The target is D-beta-D-heptose 7-phosphate kinase from Pseudomonadota.

Target sequence: MNQYPAERIARARVLVVGDVMLDRYWFGEVDRISPEAPVPVVRVARREDRLGGAANVARNVAALGAQVTLIGVVGADEVGHRIERMAAEEGVRTDLVSDTEHPTTLKMRVLGRQQQLLRVDFEQHPEPAALDGISAAVARQLAQHDIVVLSDYAKGVLDRVESIIAAAVGHSLPVLVDPKGDHYERYRGATLVTPNRAEMREAVGRWKTEDELAERAQRLRLDLDLEALLVTRSEQGMTLFTDAGRDHADAAAHEVYDVSGAGDTVLATLAVMRAVGLSWGDAMRWANRAGGIVVGKLGTSVVTAAELAGEST

Starting minibinder sequence: MKKKTFQPVTGDNGKYYLATIDYGEYVELIFLDKDKKILLRIEIDKEDYPLSGHPITVYINPILLKN

Modelled complex:
Amino acid sequence: MNQYPAERIARARVLVVGDVMLDRYWFGEVDRISPEAPVPVVRVARREDRLGGAANVARNVAALGAQVTLIGVVGADEVGHRIERMAAEEGVRTDLVSDTEHPTTLKMRVLGRQQQLLRVDFEQHPEPAALDGISAAVARQLAQHDIVVLSDYAKGVLDRVESIIAAAVGHSLPVLVDPKGDHYERYRGATLVTPNRAEMREAVGRWKTEDELAERAQRLRLDLDLEALLVTRSEQGMTLFTDAGRDHADAAAHEVYDVSGAGDTVLATLAVMRAVGLSWGDAMRWANRAGGIVVGKLGTSVVTAAELAGEST
Amino acid sequence: MKKKTFQPVTGDNGKYYLATIDYGEYVELIFLDKDKKILLRIEIDKEDYPLSGHPITVYINPILLKN
């Protein structure tokens, strides 16, 4: 692995567009008896907030030492303001569309005795005016960036993804997509799409052999006019498909504590390394190393430039 | 003084209800099954609870559904 190109990365400008959300954790003590019924009572003692969705991708880009701008939709609410503040604290510039009819996407988890008792999702599809605002924000930002990352969590921000891709291609910018769902036609003309194993299976069906995976992956890549398709495969590492064929990297992690956000770290690392001129194969190897590091951390974390560079103590 | 709300909510395994009691400084959330049997009570500081009437979806740990 070549030396980490920290000085070039510091000048890289990454535009992240997608579904922004907050992950909120309520940690509580569980009482076994209610006066009114024999049901558990959770008294919330501690709250933790974590950036989610496209915001987590953006924070990973910043942690790698690159410049990042985040475009998404928030509501005119406490959660939206919280996301703005947390992004700023982590070095992420924001160009967020505020939609007064749209609650900021919040995934609220209630935990007792190290077990998630329930999750409450506050979410609503953005109004058309908010999608107009996304288009306008993209138009303002494209000329000031080197690469575009689209983070799709199927919450509606990327409903007009085709026009976003077309605009980025019109500026000669590479476009990387973290896909969602089974309608990959929406991503036609992107530069790279990076499904995980389950998302790939949803798109092309089950495969029985590596050759069958390669055939289906190359067919999908060519059908969508992509330069590259990168399939992340958890414990099996990741496999890159280009015109040069198949290129595979074995999983880098020795111990896995938490896989949450590993895909965001891989996507961010791919974007940063491509922005500074690395081939897809070299970018994949850096991303595989970054993914291996982040899954060894407790909670949804990022990988820093120092960690990825292999700086010894 | 106390403000109470009661609303149906969509769950991954069907219909549930959420009752909310606002005591001023804290809020109690009461999740109920389709038969309005109480599954869980949550006490939380008011500033931590989003009070908007936006649609919500709940994913309830099956352990709370045992009789």
């Amino acid at each position: 692995m070549n030396q980490y190109p920290a000085e070039r990365i510091a000048r890289a400008r990454v535009l992240v567009v997608g579904d922004v959300m907050l992950d909120r954790y309520w940690f509580g003590e569980v009482d076994r008896i209610s006066p009114e019924a024999p049901v558990p009572v959770v008294r919330v003692a501690r709250r933790e907030d974590r950036l989610g969705g496209a915001a987590n991708v953006a924070r990973n880009v910043a942690a790698l030492g690159a410049q990042v701008t985040l475009i998404g939709v928030v509501g005119a609410d406490e959660v939206g303001h919280r996301i703005e503040r947390m992004a700023a604290e982590e070095g992420v510039r924001t160009d967020l569309v505020s939609d007064t009819e749209h609650p900021t996407t919040l995934k609220m988890r209630v935990l007792g005795r190290q077990q998630q008792l329930l999750r409450v999702d506050f979410e609503q599809h953005p109004e058309p005016a908010a999608l107009d605002g996304i288009s306008a924000a993209v138009a303002r930002q494209l000329a000031q960036h080197d690469i575009v990352v689209l983070s799709d969590y199927a919450k509606g921000v990327l409903d007009r993804v085709e026009s976003i891709i077309a605009a980025a291609v019109g500026h000669s910018l590479p476009v990387l997509v973290d896909p969602k769902g089974d309608h990959y036609e929406r991503y036609r003309g992107a530069t790279l799409v990076t499904p995980n194993r389950a998302e790939m299976r949803e798109a092309v069906g089950r495969w029985k052999t590596e050759d069958e995976l390669a055939e289906r992956a190359q067919r999908l890549r060519l059908d969508l006019d992509l330069e590259a398709l990168l399939v992340t495969r958890s414990e099996q590492g990741m496999t890159l498909f280009t015109d040069a064929g198949r290129d595979h990297a074995d999983a880098a992690a020795h111990e896995v504590y938490d896989v949450s956000g590993a895909g965001d770290t891989v996507l961010a690392t791919l974007a940063v390394m491509r922005a500074v001129g690395l081939s897809w194969g070299d970018a994949m190897r850096w991303a595989n190393r970054a993914g291996g590091i982040v899954v060894g951390k407790l909670g949804t974390s990022v990988v820093t430039a120092a960690e990825l560079a292999g700086e010894s103590t | 003084m106390k403000k109470k709300t009661f609303q149906p909510v969509t769950g991954d395994n069907g219909k549930y209800y959420l009752a909310t009691i606002d005591y001023g400084e804290y809020v109690e959330l009461i999740f109920l099954d389709k038969d309005k049997k109480i599954l869980l009570r949550i006490e939380i500081d008011k500033e931590d609870y989003p009070l908007s009437g936006h649609p919500i979806t709940v994913y309830i740990n099956p352990i709370l559904l045992k009789n």

All structures and changes in binding described here are computed predictions rather than measurements.

The first mutant combines H54W and Y59D. The binder's loop residue H54 rests against target P103, while Y59, on strand 5, forms a backbone hydrogen bond with target R119 and contacts R119 and D121. With both substitutions in place, the target is predicted to be engaged about as well as by the starting design, which remains the incumbent. W54 also reaches target E101 and H102, D59 keeps the backbone bond but loses D121, and binder E43 gains a salt bridge to target R43. Gains and losses may cancel.

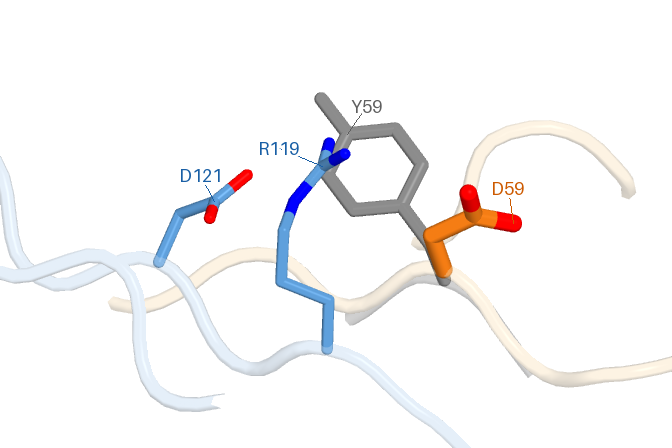
Y59D beside target R119 and D121, with the old side chain gray, the new one orange and target residues blue. Dashes in these pictures mark polar contacts in a single prediction; a bond that most other predictions lack is treated as absent in the text.

R41L and I42S alter strand 4, where R41 pairs with the backbone of target P40 and V42 and touches V41, and I42 lies against target W26 and V110. If these substitutions are introduced, the target is expected to find the binder a looser partner. No reliable bound arrangement emerges, so contacts cannot explain the result, although a small, polar serine plausibly suits this hydrophobic patch poorly.

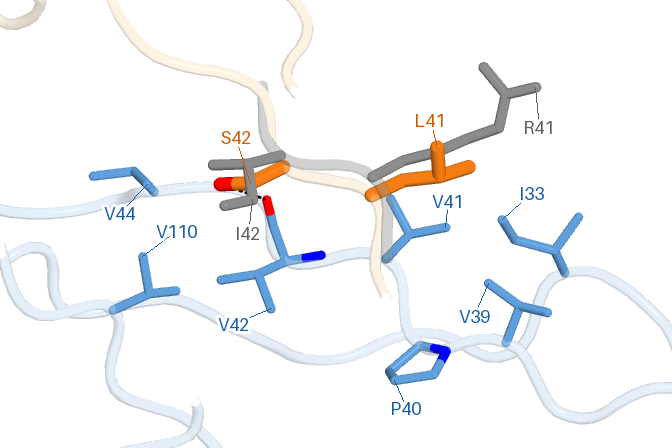
R41L and I42S with target P40, V41, V42, V44 and V110.

D48E and I56F change two loop residues: D48 forms a salt bridge with target R47, and I56 contacts target V120 and F122. Carrying both, the binder is predicted to bind better and becomes the incumbent. The new residues keep the same partners, while binder L64 gains target P40 and binder F31 and V58 lose V120. The longer acid may reach R47 more easily, or the ring may cover the hydrophobic surface better, but the two effects cannot be separated.

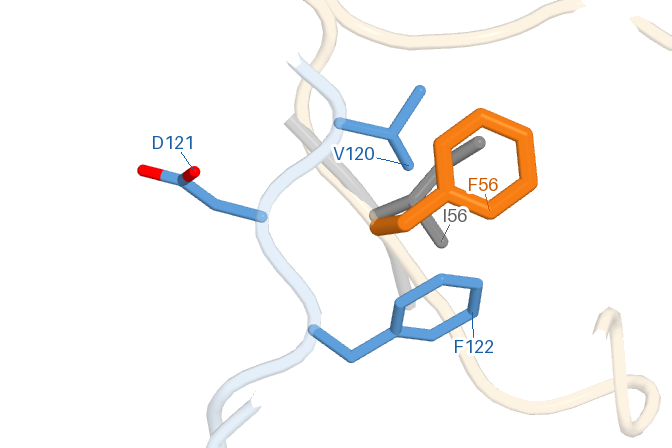
I56F with target V120, D121 and F122.

The next mutant pairs D12Y, at a loop position without a persistent target contact, with E43I on strand 4, where E43 touches target V41 and pairs with the backbone of V42 and V44. The prediction marks it as probably a better binder, and both substitutions are carried forward. Y12 contacts and hydrogen-bonds to target D121, I43 keeps the pairing and adds contact with target R43, and binder V58 regains target V120. Both the new polar anchor and isoleucine's preference for strands could contribute.

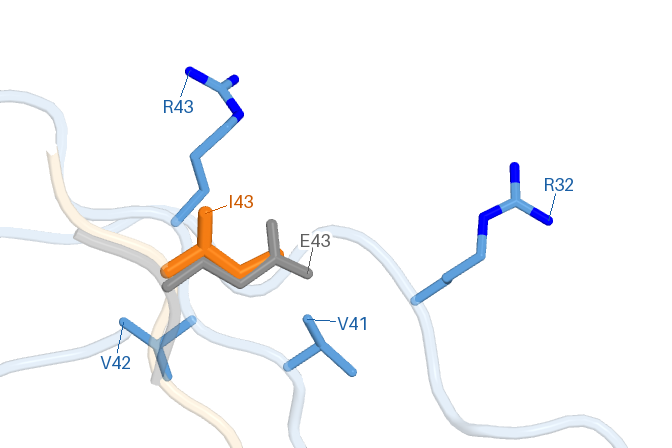
E43I with target R32, V41, V42 and R43.

Y12F removes the hydroxyl from the residue bonded to target D121, and I63L alters a loop residue that only grazes target Q115. In the modelled complex, this mutant performs worse than the incumbent. F12 has no lasting contact, L63 remains peripheral, and binder V58 loses target V120. Since little changes at position 63, the missing hydrogen bond is the likelier cause.

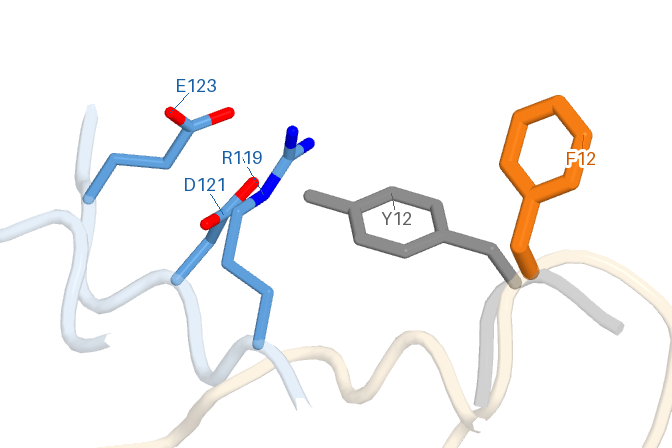
Y12F with target R119, D121 and E123.

Y59W and N61P lie on and just after strand 5. In the incumbent, Y59 makes only its backbone bond to target R119, while N61 hydrogen-bonds to the backbone of target Q116 and both pairs with and leans on L117. The substitutions yield a binder predicted to grip the target less firmly. W59 retains its backbone bond, but P61 keeps only the packing against L117. Proline has neither a backbone NH nor a polar side chain, which probably accounts for the loss.

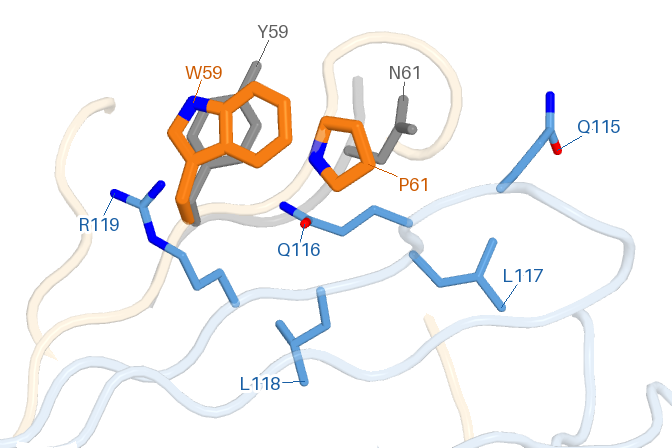
N61P and Y59W with target Q115 through R119.

I43W and N61L replace the same asparagine and the strand 4 isoleucine that covers target V41 and R43. With these in place, the computed engagement is worse than the incumbent's. Backbone pairing survives at both sites, but W43 loses target V41, L61 touches Q116 without bonding to it, and binder L40 loses target L117. Either a poorly fitting indole or the lost polar bond could be responsible.

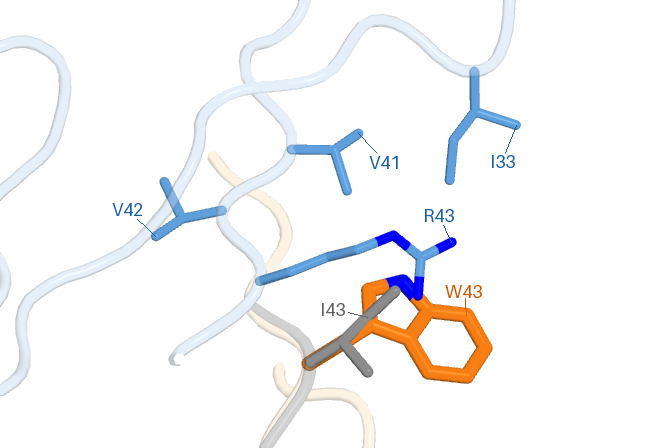
I43W with target I33, V41, V42 and R43.

L39I changes a strand 4 residue that merely brushes target V39 and P40, and L51Q changes a loop residue resting on target F122. The target is expected to find this mutant an essentially unchanged partner, so the incumbent stays. I39 remains marginal and Q51 makes no consistent contact, suggesting that the leucine's contact with F122 is dispensable here.

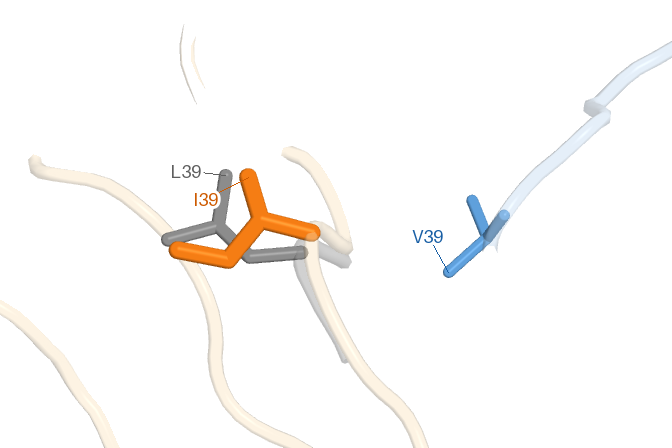
L39I with target V39.

T57R and N61D affect the strand 5 residue paired with the backbone of target D121 and the asparagine bonded to target Q116 and L117. Carrying them, the binder is predicted to bind like the incumbent, which is retained. R57 preserves the pairing, and D61 keeps its L117 contacts while exchanging the bond to Q116 for one to target Q115. A small polar side chain that can still hydrogen-bond appears sufficient at position 61.

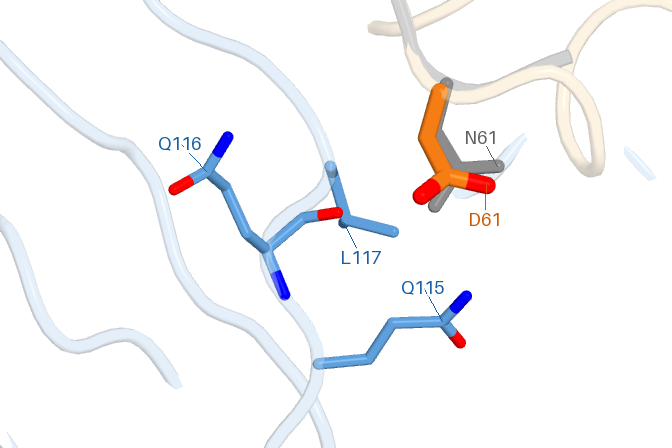
N61D with target Q115, Q116 and L117.

N61D is next combined with I63E, replacing both that asparagine and the isoleucine at the fringe of target Q115. The computed change is probably neutral, and neither substitution is kept. D61 again bonds to Q115, E63 finds no stable partner, and binder L64 loses target L117. The lost contacts seem to contribute little.

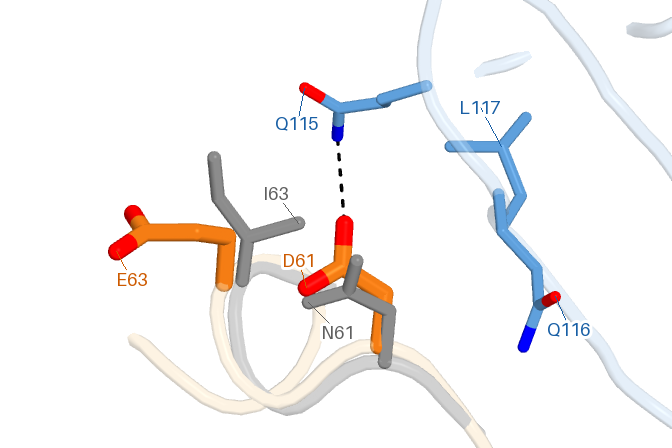
N61D and I63E with target Q115, Q116 and L117.

I38P alters a loop residue lying on target V39, and T57K alters the backbone partner of target D121. Against the target, the mutant's predicted performance is on par with the incumbent, which stands. P38 still touches V39 and K57 keeps the pairing. Like arginine, lysine forms no salt bridge with D121, so position 57 appears to act mainly through its backbone.

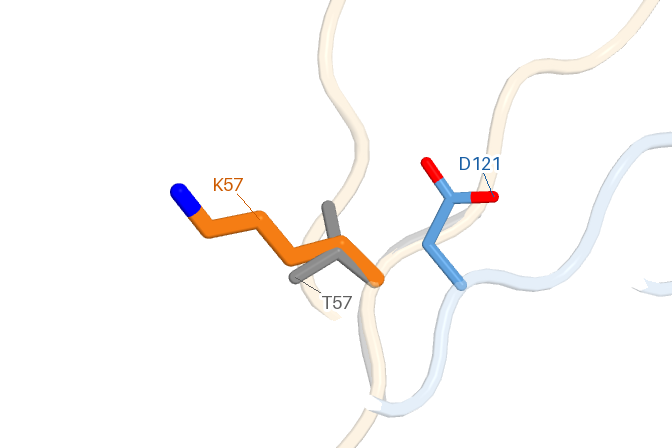
T57K with target D121.

H54K and N61L replace the loop histidine beside target P103 and the asparagine bonded to target Q116 and L117. They yield a binder modelled to grip the target far less firmly than the incumbent. K54 leaves P103 for target F122, L61 contacts Q115 and L117 without a side-chain hydrogen bond, and binder L29 loses target W26. Both mutants containing N61L fare poorly, which implicates the leucine, and the displaced residue 54 may compound the damage.

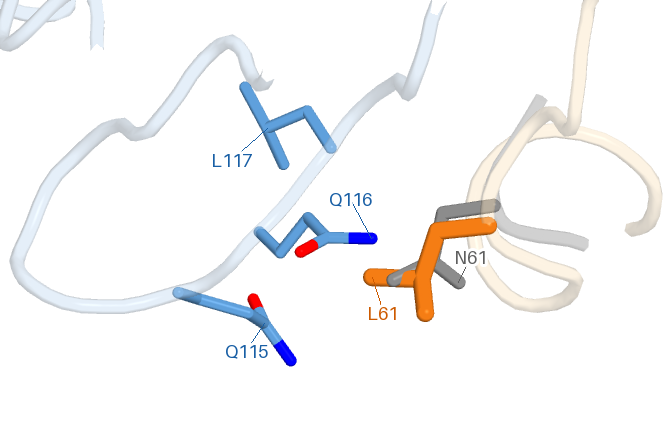
N61L with target Q115, Q116 and L117.

P50H changes a loop proline that now sits against target W26 and M108, and Y59W changes the backbone partner of target R119. With both in place, the target is predicted to be engaged better, and this mutant becomes the incumbent. H50 contacts E78 on a target helix, and W59 spreads over target Q116, L118 and R119. Binder E48 gains a backbone hydrogen bond to target R47, while binder V58 loses target V120. The broad indole may help, but it made no such contacts alongside N61P, and the altered loop could equally deserve the credit.

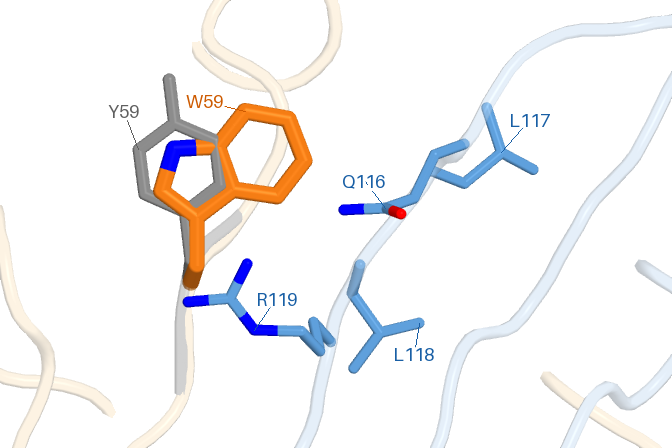
Y59W with target Q116, L117, L118 and R119.

E48L removes the acid bridging to target R47, while H54Y replaces the histidine on target H102 and P103. The target is expected to find this mutant much the same partner, and the incumbent holds. L48 keeps only the backbone bond. Y54 bonds to the backbone of target T100 and contacts E101, H102, P103 and F122, and binder Y49 gains target W26. These additions may offset the lost salt bridge.

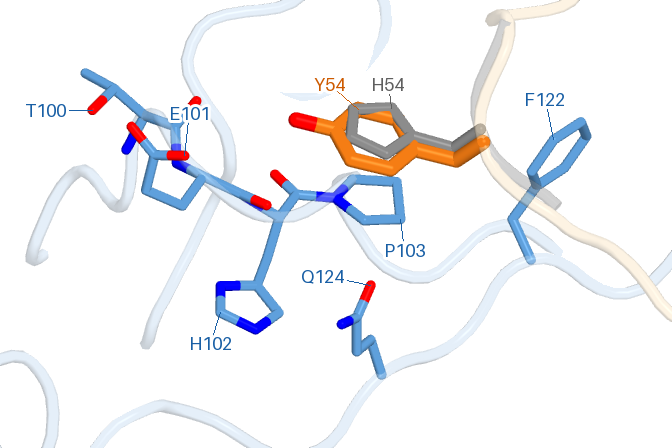
H54Y with target T100, E101, H102, P103 and F122.

I42V and I44V shorten two strand 4 residues that share target W26 and touch target V110 and V44, respectively. Carrying both, the binder is predicted to bind like the incumbent and does not replace it. The valines keep those partners, although binder E48 loses its backbone bond to target R47. Smaller branched hydrophobic side chains apparently suffice.

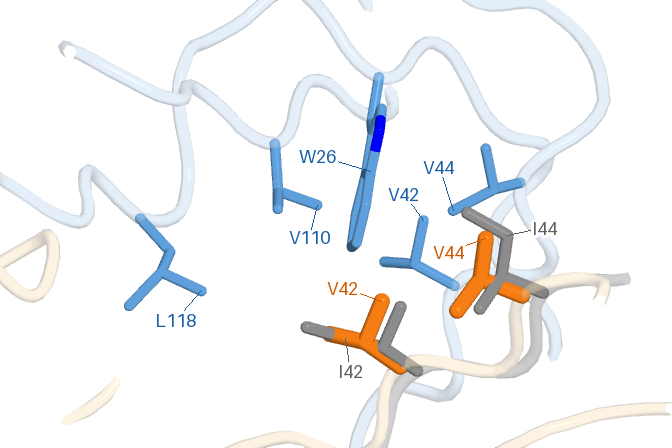
I42V and I44V with target W26, V42, V44, V110 and L118.

R41V is paired with I42V. Binder R41 contacts target V39 and V41 and pairs with the backbone of P40 and V42, while I42 meets target W26 and V110. The substitutions yield a binder computed to grip about as firmly as the incumbent, which is kept. Position 41 loses only target V39, position 42 retains its partners, and binder E48 again loses its backbone bond. The arginine thus seems unnecessary, which points to serine as the likelier problem in the R41L/I42S mutant.

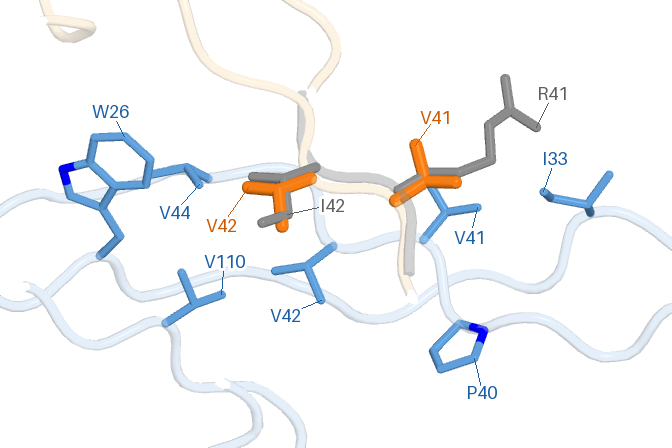
R41V and I42V with target W26, P40, V41, V42 and V110.

The best design overall carries D12Y, E43I, D48E, P50H, I56F and Y59W, and is predicted to bind far better than the starting design, with a confidently modelled interface.

Final sequence: MKKKTFQPVTGYNGKYYLATIDYGEYVELIFLDKDKKILLRIIIDKEEYHLSGHPFTVWINPILLKN

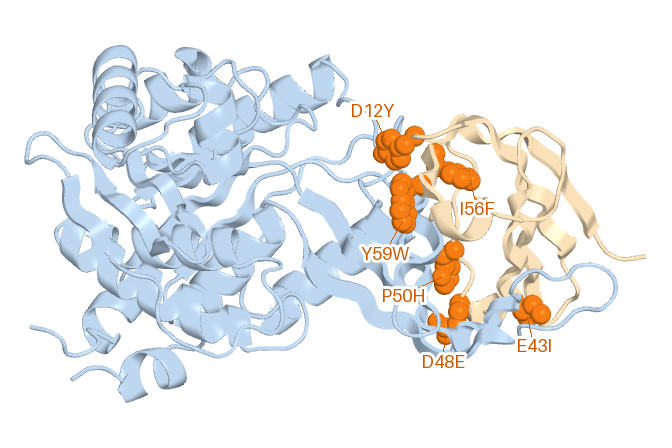
The final complex, with the target pale blue, the binder pale orange and side chains that differ from the start as orange spheres.

The predictions favor a binder that pairs its backbone with two stretches of the target: binder positions 41 and 43 with target P40, V42 and V44, and positions 57, 59 and 61 with target D121, R119 and L117. Around this framework they favor branched hydrophobic residues at binder positions 42 and 44, against target W26, and a small hydrogen-bonding residue, asparagine or aspartate, at 61. Tyrosine at 12 appears to supply a useful bond to target D121. Binder I43, E48, H50, F56 and W59 belong to the favored combination, though each arrived with a second substitution, and a ring at 54 maintains contact with target P103. Binder positions 38, 39, 51, 57 and 63 seem tolerant, and 41 accepts valine. With the caveat that all were tested in pairs, the substitutions to avoid are serine at 42, proline or leucine at 61, phenylalanine at 12, and possibly tryptophan at 43 and lysine at 54.